Client: The target is an SH3 domain-containing protein from Pseudonocardia: MSADPQAAPPTAPATAPPRTVPVAAGTNLRRGVSVLGPNNIIGAPLPAGSYTALGQCAGGSVTEGNAVNFWWVKISSTHGDGWVSAVRVLEGGNNQPIAGVAELPTVQA

The starting minibinder is: SAAATIRYVRHVVRANQIEIRELRMLIVVLGPNAGIAREVLREMRQLRRVLRRLLRRLERMPAREIRRNERRFARQIQRLEERHRRLAARVQ

Modelled complex:
């Protein structure tokens, strides 16, 4: 299931216009791609809504119930730009990138 | 496909490497209270070695051999992801 690379949704080219992604209520916006680290959270928990997705990359794995994902999505919000785990994005599959969101270059990771 | 399998494993290696980096920072912050984080870091580094060996093996393997063994590799990858997930959960 989680290791089906042929079924992985296509990401977007870096030049494509950003799409929005549905994010669950109560999601913490973070400075980095992990739940670990001091002072990682930016502002109050986000309200449920659609947020412009600026890109995505692999990061620290997050598990919530049966959902698990190591992908992280950079979004634009009223708190500014920051990262949310793909488990908080209301589409996609476990350990899969979000369709139509540009993958960040590996050089900058 | 063989290329997709290799690309997926590269992403798993990257996720593991990022987790290792974050654990090192956490250990500095926790200081004398970092016992569990140090244990998890040790295990994550062991897992990194296994993941890197798998990636190197896949990168050298003919594509048709990867496709022939695709179900076996998928199960191996799934077990390694599960091990990573359990380790990450210990510090979250």
């Amino acid at each position: 299931m989680s290791a089906d690379p042929q079924a992985a949704p296509p990401t977007a080219p870096a030049t494509a216009p950003p799409r929005t992604v549905p994010v669950a209520a109560g999601t913490n916006l973070r400075r980095g791609v992990s739940v670990l680290g001091p002072n990682n959270i930016i502002g109050a928990p986000l309200p449920a809504g659609s947020y412009t997705a600026l890109g995505q990359c692999a990061g620290g794995s997050v598990t919530e119930g049966n959902a698990v994902n190591f992908w992280w999505v950079k979004i634009s919000s009223t708190h500014g730009d920051g990262w949310v785990s793909a488990v908080r994005v209301l589409e996609g599959g476990n350990n899969q990138p979000i369709a139509g969101v540009a993958e960040l270059p590996t050089v900058q990771a | 496909s063989a290329a997709a399998t290799i690309r997926y494993v590269r992403h798993v290696v990257r996720a593991n490497q990022i987790e290792i980096r974050e654990l090192r920072m956490l250990i500095v912050v926790l200081g004398p209270n970092a016992g569990i984080a140090r244990e998890v870091l040790r295990e994550m580094r062991q897992l990194r070695r296994v993941l890197r060996r798998l990636l190197r093996r896949l990168e050298r393997m003919p594509a048709r051999e990867i496709r022939r063994n695709e179900r076996r590799f998928a199960r191996q990858i799934q077990r390694l992801e599960e091990r990573h997930r359990r380790l990450a959960a210990r510090v979250q």

Where do they meet?

Consultant: Every structure and effect here is a model's prediction, with no binding measurements behind it. Binder helices 1 and 3 lie against the target's N-terminus, its loop around Leu36, and a surface including Ser61, Phe70, Trp71, Glu103 and Thr106.

Client: What does leucine in place of the binder's Val12 do?

Consultant: That mutant underperforms the start in silico. Val12, in helix 1, rests against the target's Phe70, whereas leucine leaves the binder without a reliable placement. Both are hydrophobic, so the larger side chain may simply fit poorly.

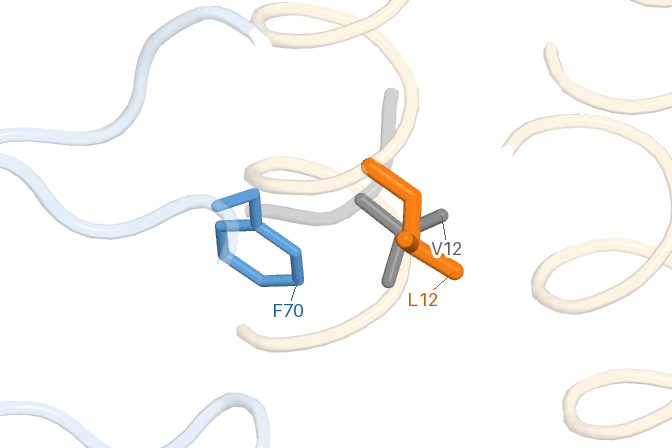
Leucine (orange) in place of Val12 (gray), with the target's Phe70 in blue. Only one of the repeated predictions is pictured each time, with dashes for its possible hydrogen bonds; only those that persist from model to model count as bonds in the text.

Client: And serine in place of His84?

Consultant: The predicted effect is negative. His84, in helix 3, only grazes the target's Ser61, yet with serine the model finds no convincing arrangement. So faint a contact doesn't explain the loss.

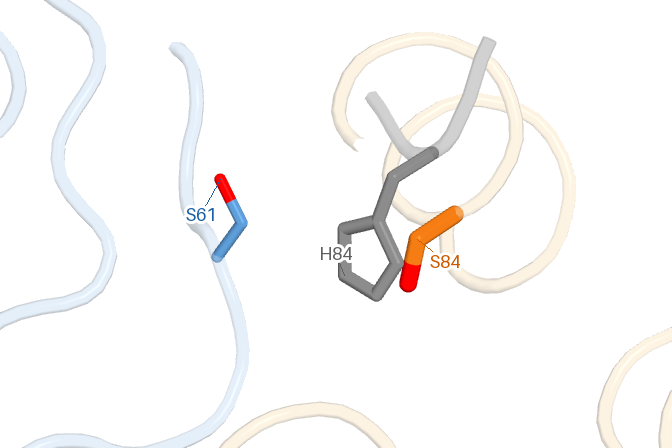
Serine in place of His84, with target Ser61.

Client: What about arginine in place of Tyr8?

Consultant: It comes out behind. In helix 1, Tyr8 lies against the target's Ser2, Ala3 and Pro5 and hydrogen-bonds to the Ser2 backbone. With arginine the docking becomes uncertain, suggesting that the starting design relies on those contacts.

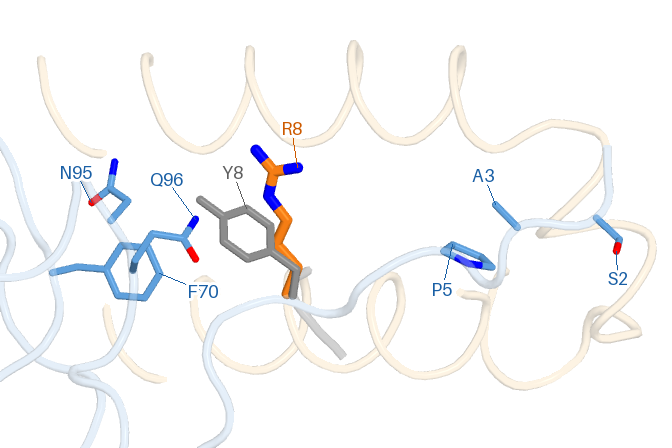
Arginine in place of Tyr8, with target Ser2, Ala3 and Pro5.

Client: Glutamine in place of Arg14?

Consultant: It far outperforms the start in silico and becomes the current lead. Arginine at this helix 1 position leans on the target's Thr106; glutamine keeps that contact and adds a hydrogen bond, perhaps because its shorter, neutral side chain meets the threonine more comfortably. Binder Arg21 also reaches target Ala109, while binder Tyr8 loses its bond to Ser2 and binder Ile77 leaves Ala3.

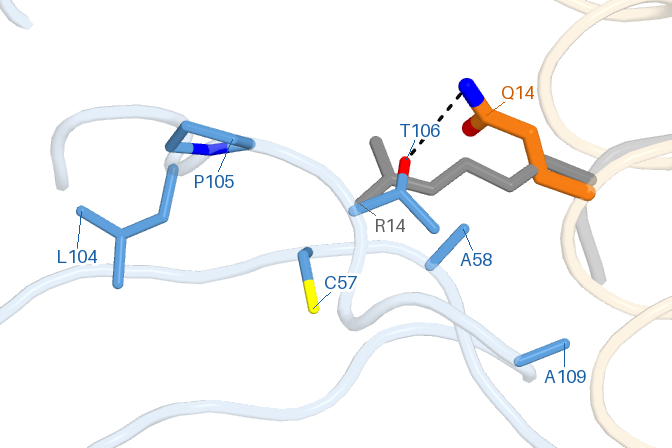
Glutamine in place of Arg14, with target Ala58, Thr106 and Ala109.

Client: How does asparagine in place of His11 compare with that lead?

Consultant: The mutant is less likely to bind, by the model. His11, in helix 1, nestles against the target's Phe70, Trp71 and Glu103. Asparagine retains Trp71 and the hydrogen bond to Glu103 and picks up target Ala58, but stops packing against Phe70 and Glu103. A ring probably suits this aromatic patch better, and a new bond from binder Glu81 to target Asn95 doesn't compensate.

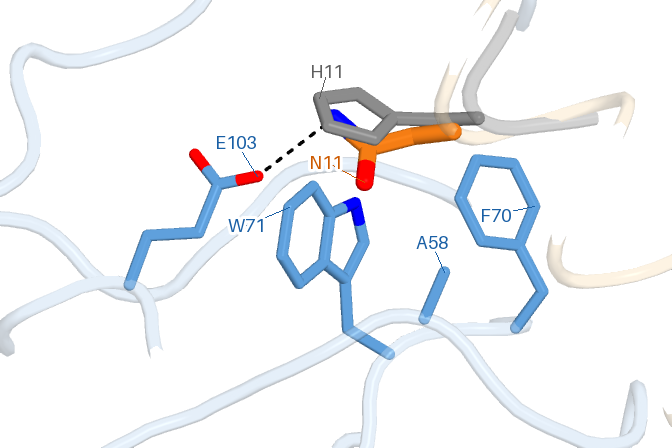
Asparagine in place of His11, with target Ala58, Phe70, Trp71 and Glu103.

Client: Tyrosine in place of Val91?

Consultant: It underperforms in silico. Either side chain, at the end of helix 3, contacts the target's Leu36, but with tyrosine the binder shifts. Its Tyr8 leaves target Pro5, and its Arg21 bonds differently to target Gln108. The bulky ring may force that movement.

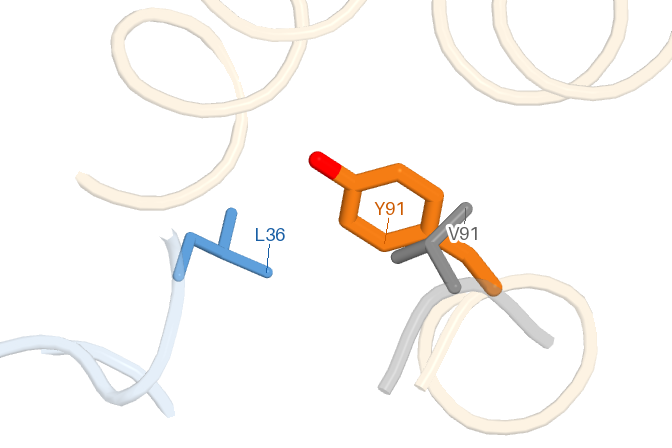
Tyrosine in place of Val91, with target Leu36.

Client: What happens with isoleucine in place of Glu81?

Consultant: It comes out far ahead in the prediction, joining Gln14 in the current lead. Both residues at this helix 3 position only brush the target's Ala3 and Asn95, and glutamate also skims Phe70. The gains lie elsewhere: binder Tyr8 bonds to the Asn95 backbone and binder Gln78 meets Ala3, although binder Gln14 loses packing and Arg21 a backbone bond. Removing a charge may let this region settle against the target.

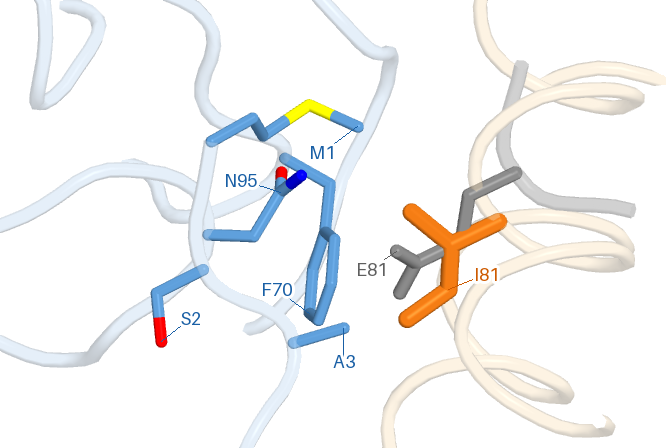
Isoleucine in place of Glu81, with target Ala3, Phe70 and Asn95.

Client: And arginine in place of Tyr8 on this background?

Consultant: The predicted effect is about neutral, so tyrosine stays. Arginine keeps the bond to the target's Asn95 backbone but gives up packing against Ala3, Pro5 and Phe70, and binder Ser1 and Glu70 lose contacts with target Gln6. This lead apparently depends less on the ring than the start does.

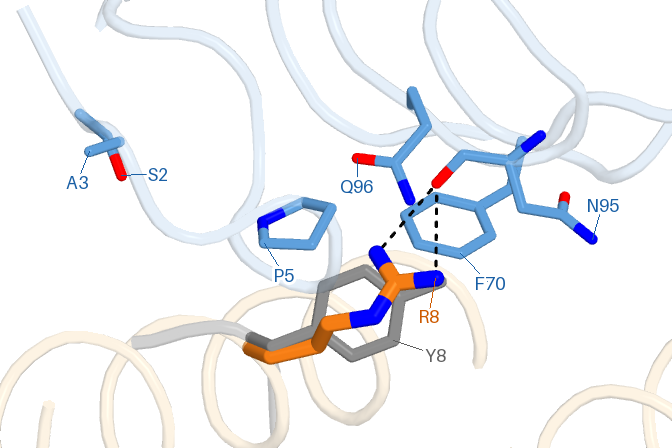
Arginine in place of Tyr8, with target Ala3, Pro5, Phe70 and Asn95.

Client: What about arginine in place of Gln14?

Consultant: The reversal comes out behind. The hydrogen bond to the target's Thr106 disappears, leaving only glancing contact there and at Ala58. That supports the inference that glutamine's bond matters.

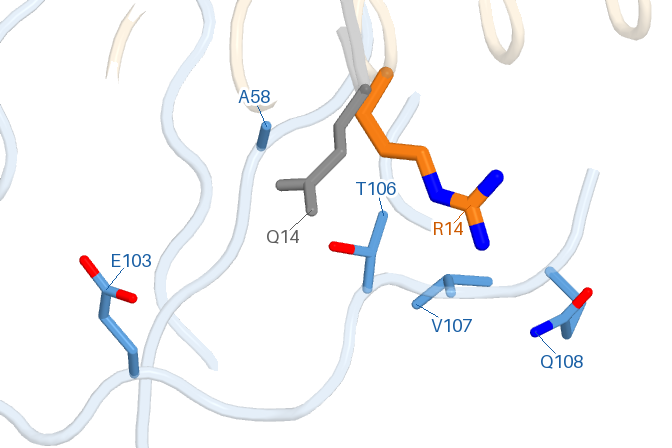
Arginine in place of Gln14, with target Ala58 and Thr106.

Client: Aspartate in place of Glu70?

Consultant: It is roughly level in silico and isn't kept. Glu70, in helix 3, touches and hydrogen-bonds to the target's Gln6, which the shorter aspartate hardly reaches. That bond seems dispensable.

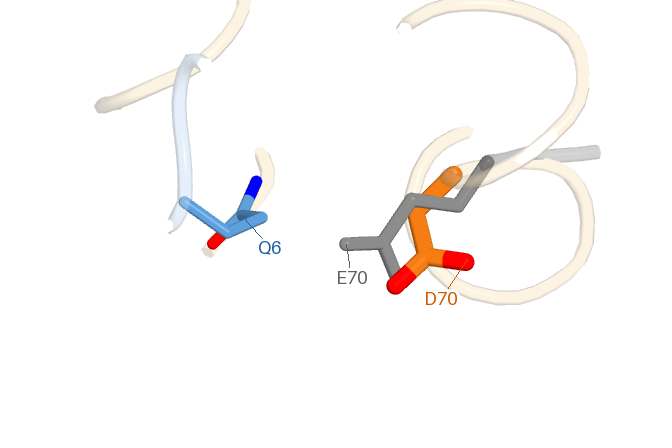
Aspartate in place of Glu70, with target Gln6.

Client: How about glutamate in place of Ala88?

Consultant: By the model, binding is less likely. Alanine in helix 3 scarcely meets the target's Ser61, while glutamate presses against Gly60 and Ser61 and bonds to the latter's backbone. However, binder His11 and Ala15 trade target Phe70 for contacts around Ala58, and binder Ile18 leaves Gly59. The local gain seems to cost helix 1 its seating.

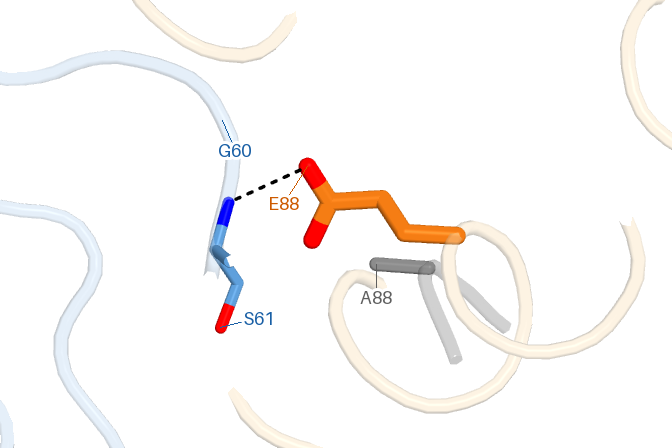
Glutamate in place of Ala88, with target Gly60 and Ser61.

Client: Alanine in place of Arg85?

Consultant: The predicted effect is positive, and the substitution enters the current lead. Arginine in helix 3 rests on the target's Val68; alanine only skims it, Ser61 and Thr63. Binder Gln14, Ile77 and Gln78 gain packing against target Thr106, Pro5 and Met1 respectively, while binder Glu70 loses its bond to Gln6. Trimming a long, charged side chain may permit a closer fit elsewhere.

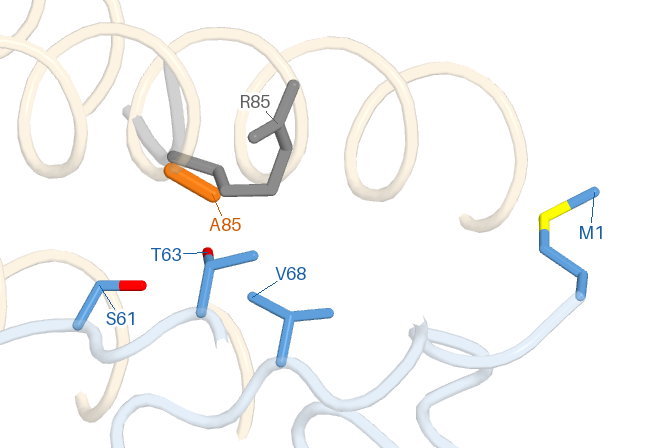
Alanine in place of Arg85, with target Ser61, Thr63 and Val68.

Client: Glutamine in place of Arg75?

Consultant: The prediction is essentially unchanged, and the current lead stands. Arg75, in helix 3, lies against the target's Met1. Glutamine nearly loses that contact, which suggests it contributes little.

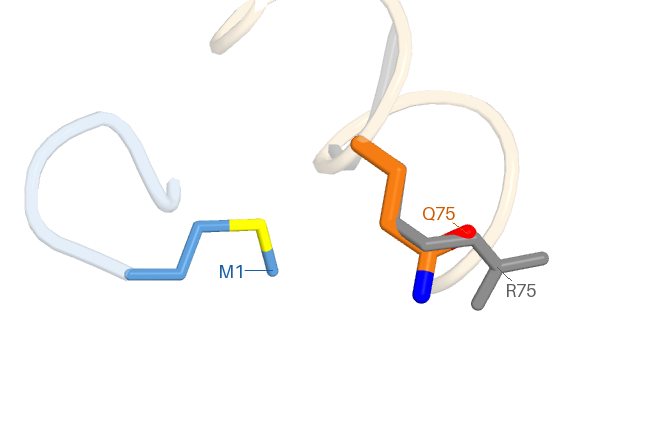
Glutamine in place of Arg75, with target Met1.

Client: What does methionine in place of Ala74 do?

Consultant: This mutant underperforms in silico. Ala74, also in helix 3, sits against the target's Met1, but the longer side chain finds no stable contact. Binder Ile77 and Gln78 also lose target Pro5 and Met1, so the bulk may displace the target's N-terminus.

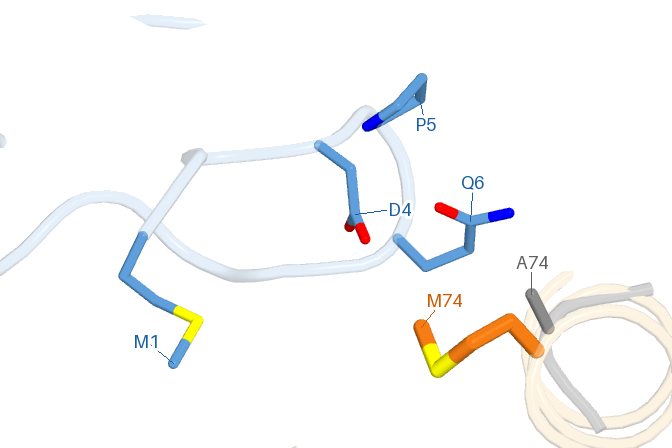
Methionine in place of Ala74, with target Met1, Asp4, Pro5 and Gln6.

Client: Phenylalanine in place of Gln92?

Consultant: It falls far behind in the prediction. The binder's terminal glutamine contacts target Val35 and bonds to the Ser61 backbone. Phenylalanine's ring cannot make that bond and lies on target Leu36 instead. Binder Ser1, Thr5 and Tyr8 lose contacts with the target's N-terminus, while binder Arg7 gains a salt bridge to target Glu103 and binder Glu22 a bond to Ser34. Losing a polar anchor may unsettle the whole interface.

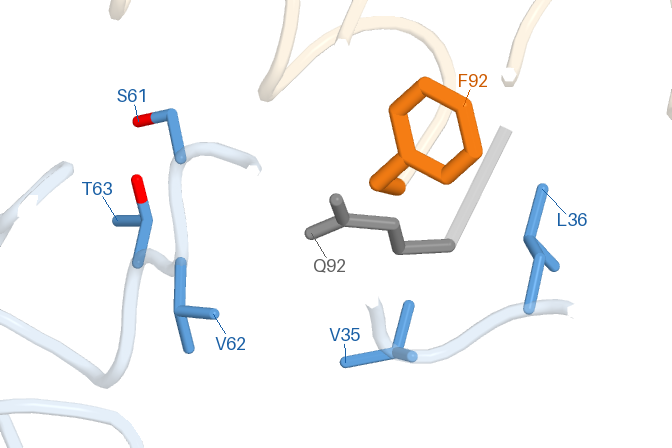
Phenylalanine in place of Gln92, with target Val35, Leu36 and Ser61.

Client: And glutamate in place of Val12?

Consultant: The predicted effect is strongly negative. Valine's packing against the target's Phe70 dwindles to a light touch, and binder Ile77 leaves target Pro5, though binder Glu70 regains its bond to Gln6. A carboxylate is probably costly beside that nonpolar ring. Taken with leucine, this suggests both size and polarity matter.

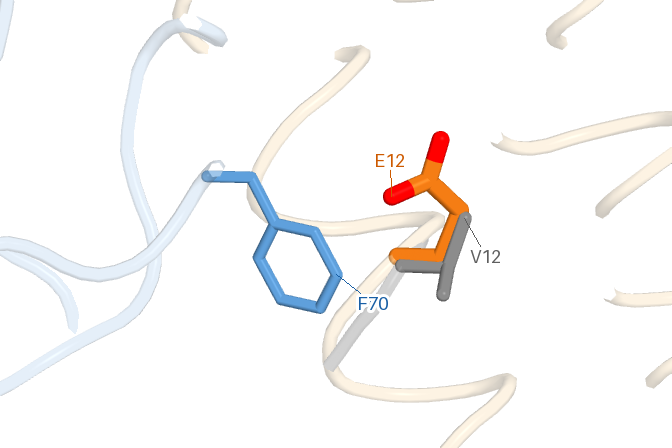
Glutamate in place of Val12, with target Phe70.

Client: Which design is best overall?

Consultant: The one carrying Gln14, Ile81 and Ala85, which far outperforms the start in silico: SAAATIRYVRHVVQANQIEIRELRMLIVVLGPNAGIAREVLREMRQLRRVLRRLLRRLERMPAREIRRNERRFARQIQRLIERHARLAARVQ

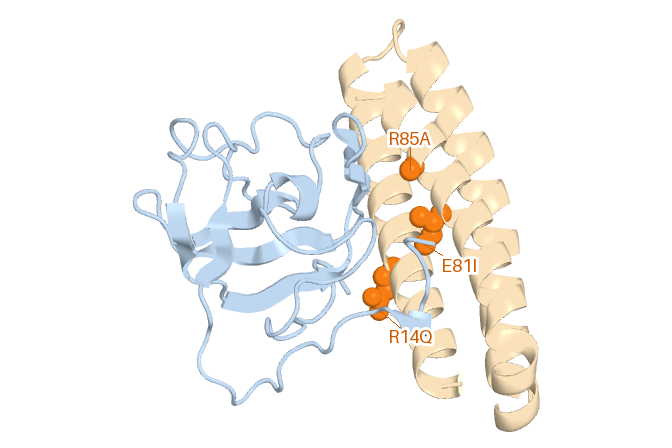
The final complex, with the target pale blue, the binder pale orange and the substituted side chains as orange spheres.

Client: So what does this target want from a binder?

Consultant: The predictions favor a helix 1 seated on the target's Phe70 through Tyr8, His11, a compact, nonpolar Val12 and Ala15, with Gln14 bonding to target Thr106. Arginine at position 8 is tolerated only on an improved background. At the binder's C-terminus, they favor a modest hydrophobic residue at 91 against target Leu36, and glutamine at 92 for the target's Ser61 backbone. Along helix 3 they prefer isoleucine at 81, histidine at 84 and alanine at 74, 85 and 88, while 70 and 75 accept the polar alternatives tried.

They disfavor extra bulk at 12, 74 and 91, glutamate at 12, 81 and 88, arginine at 14 and 85, and phenylalanine at 92. A new contact appears to be a poor trade if it draws helix 1 away from the target's Phe70.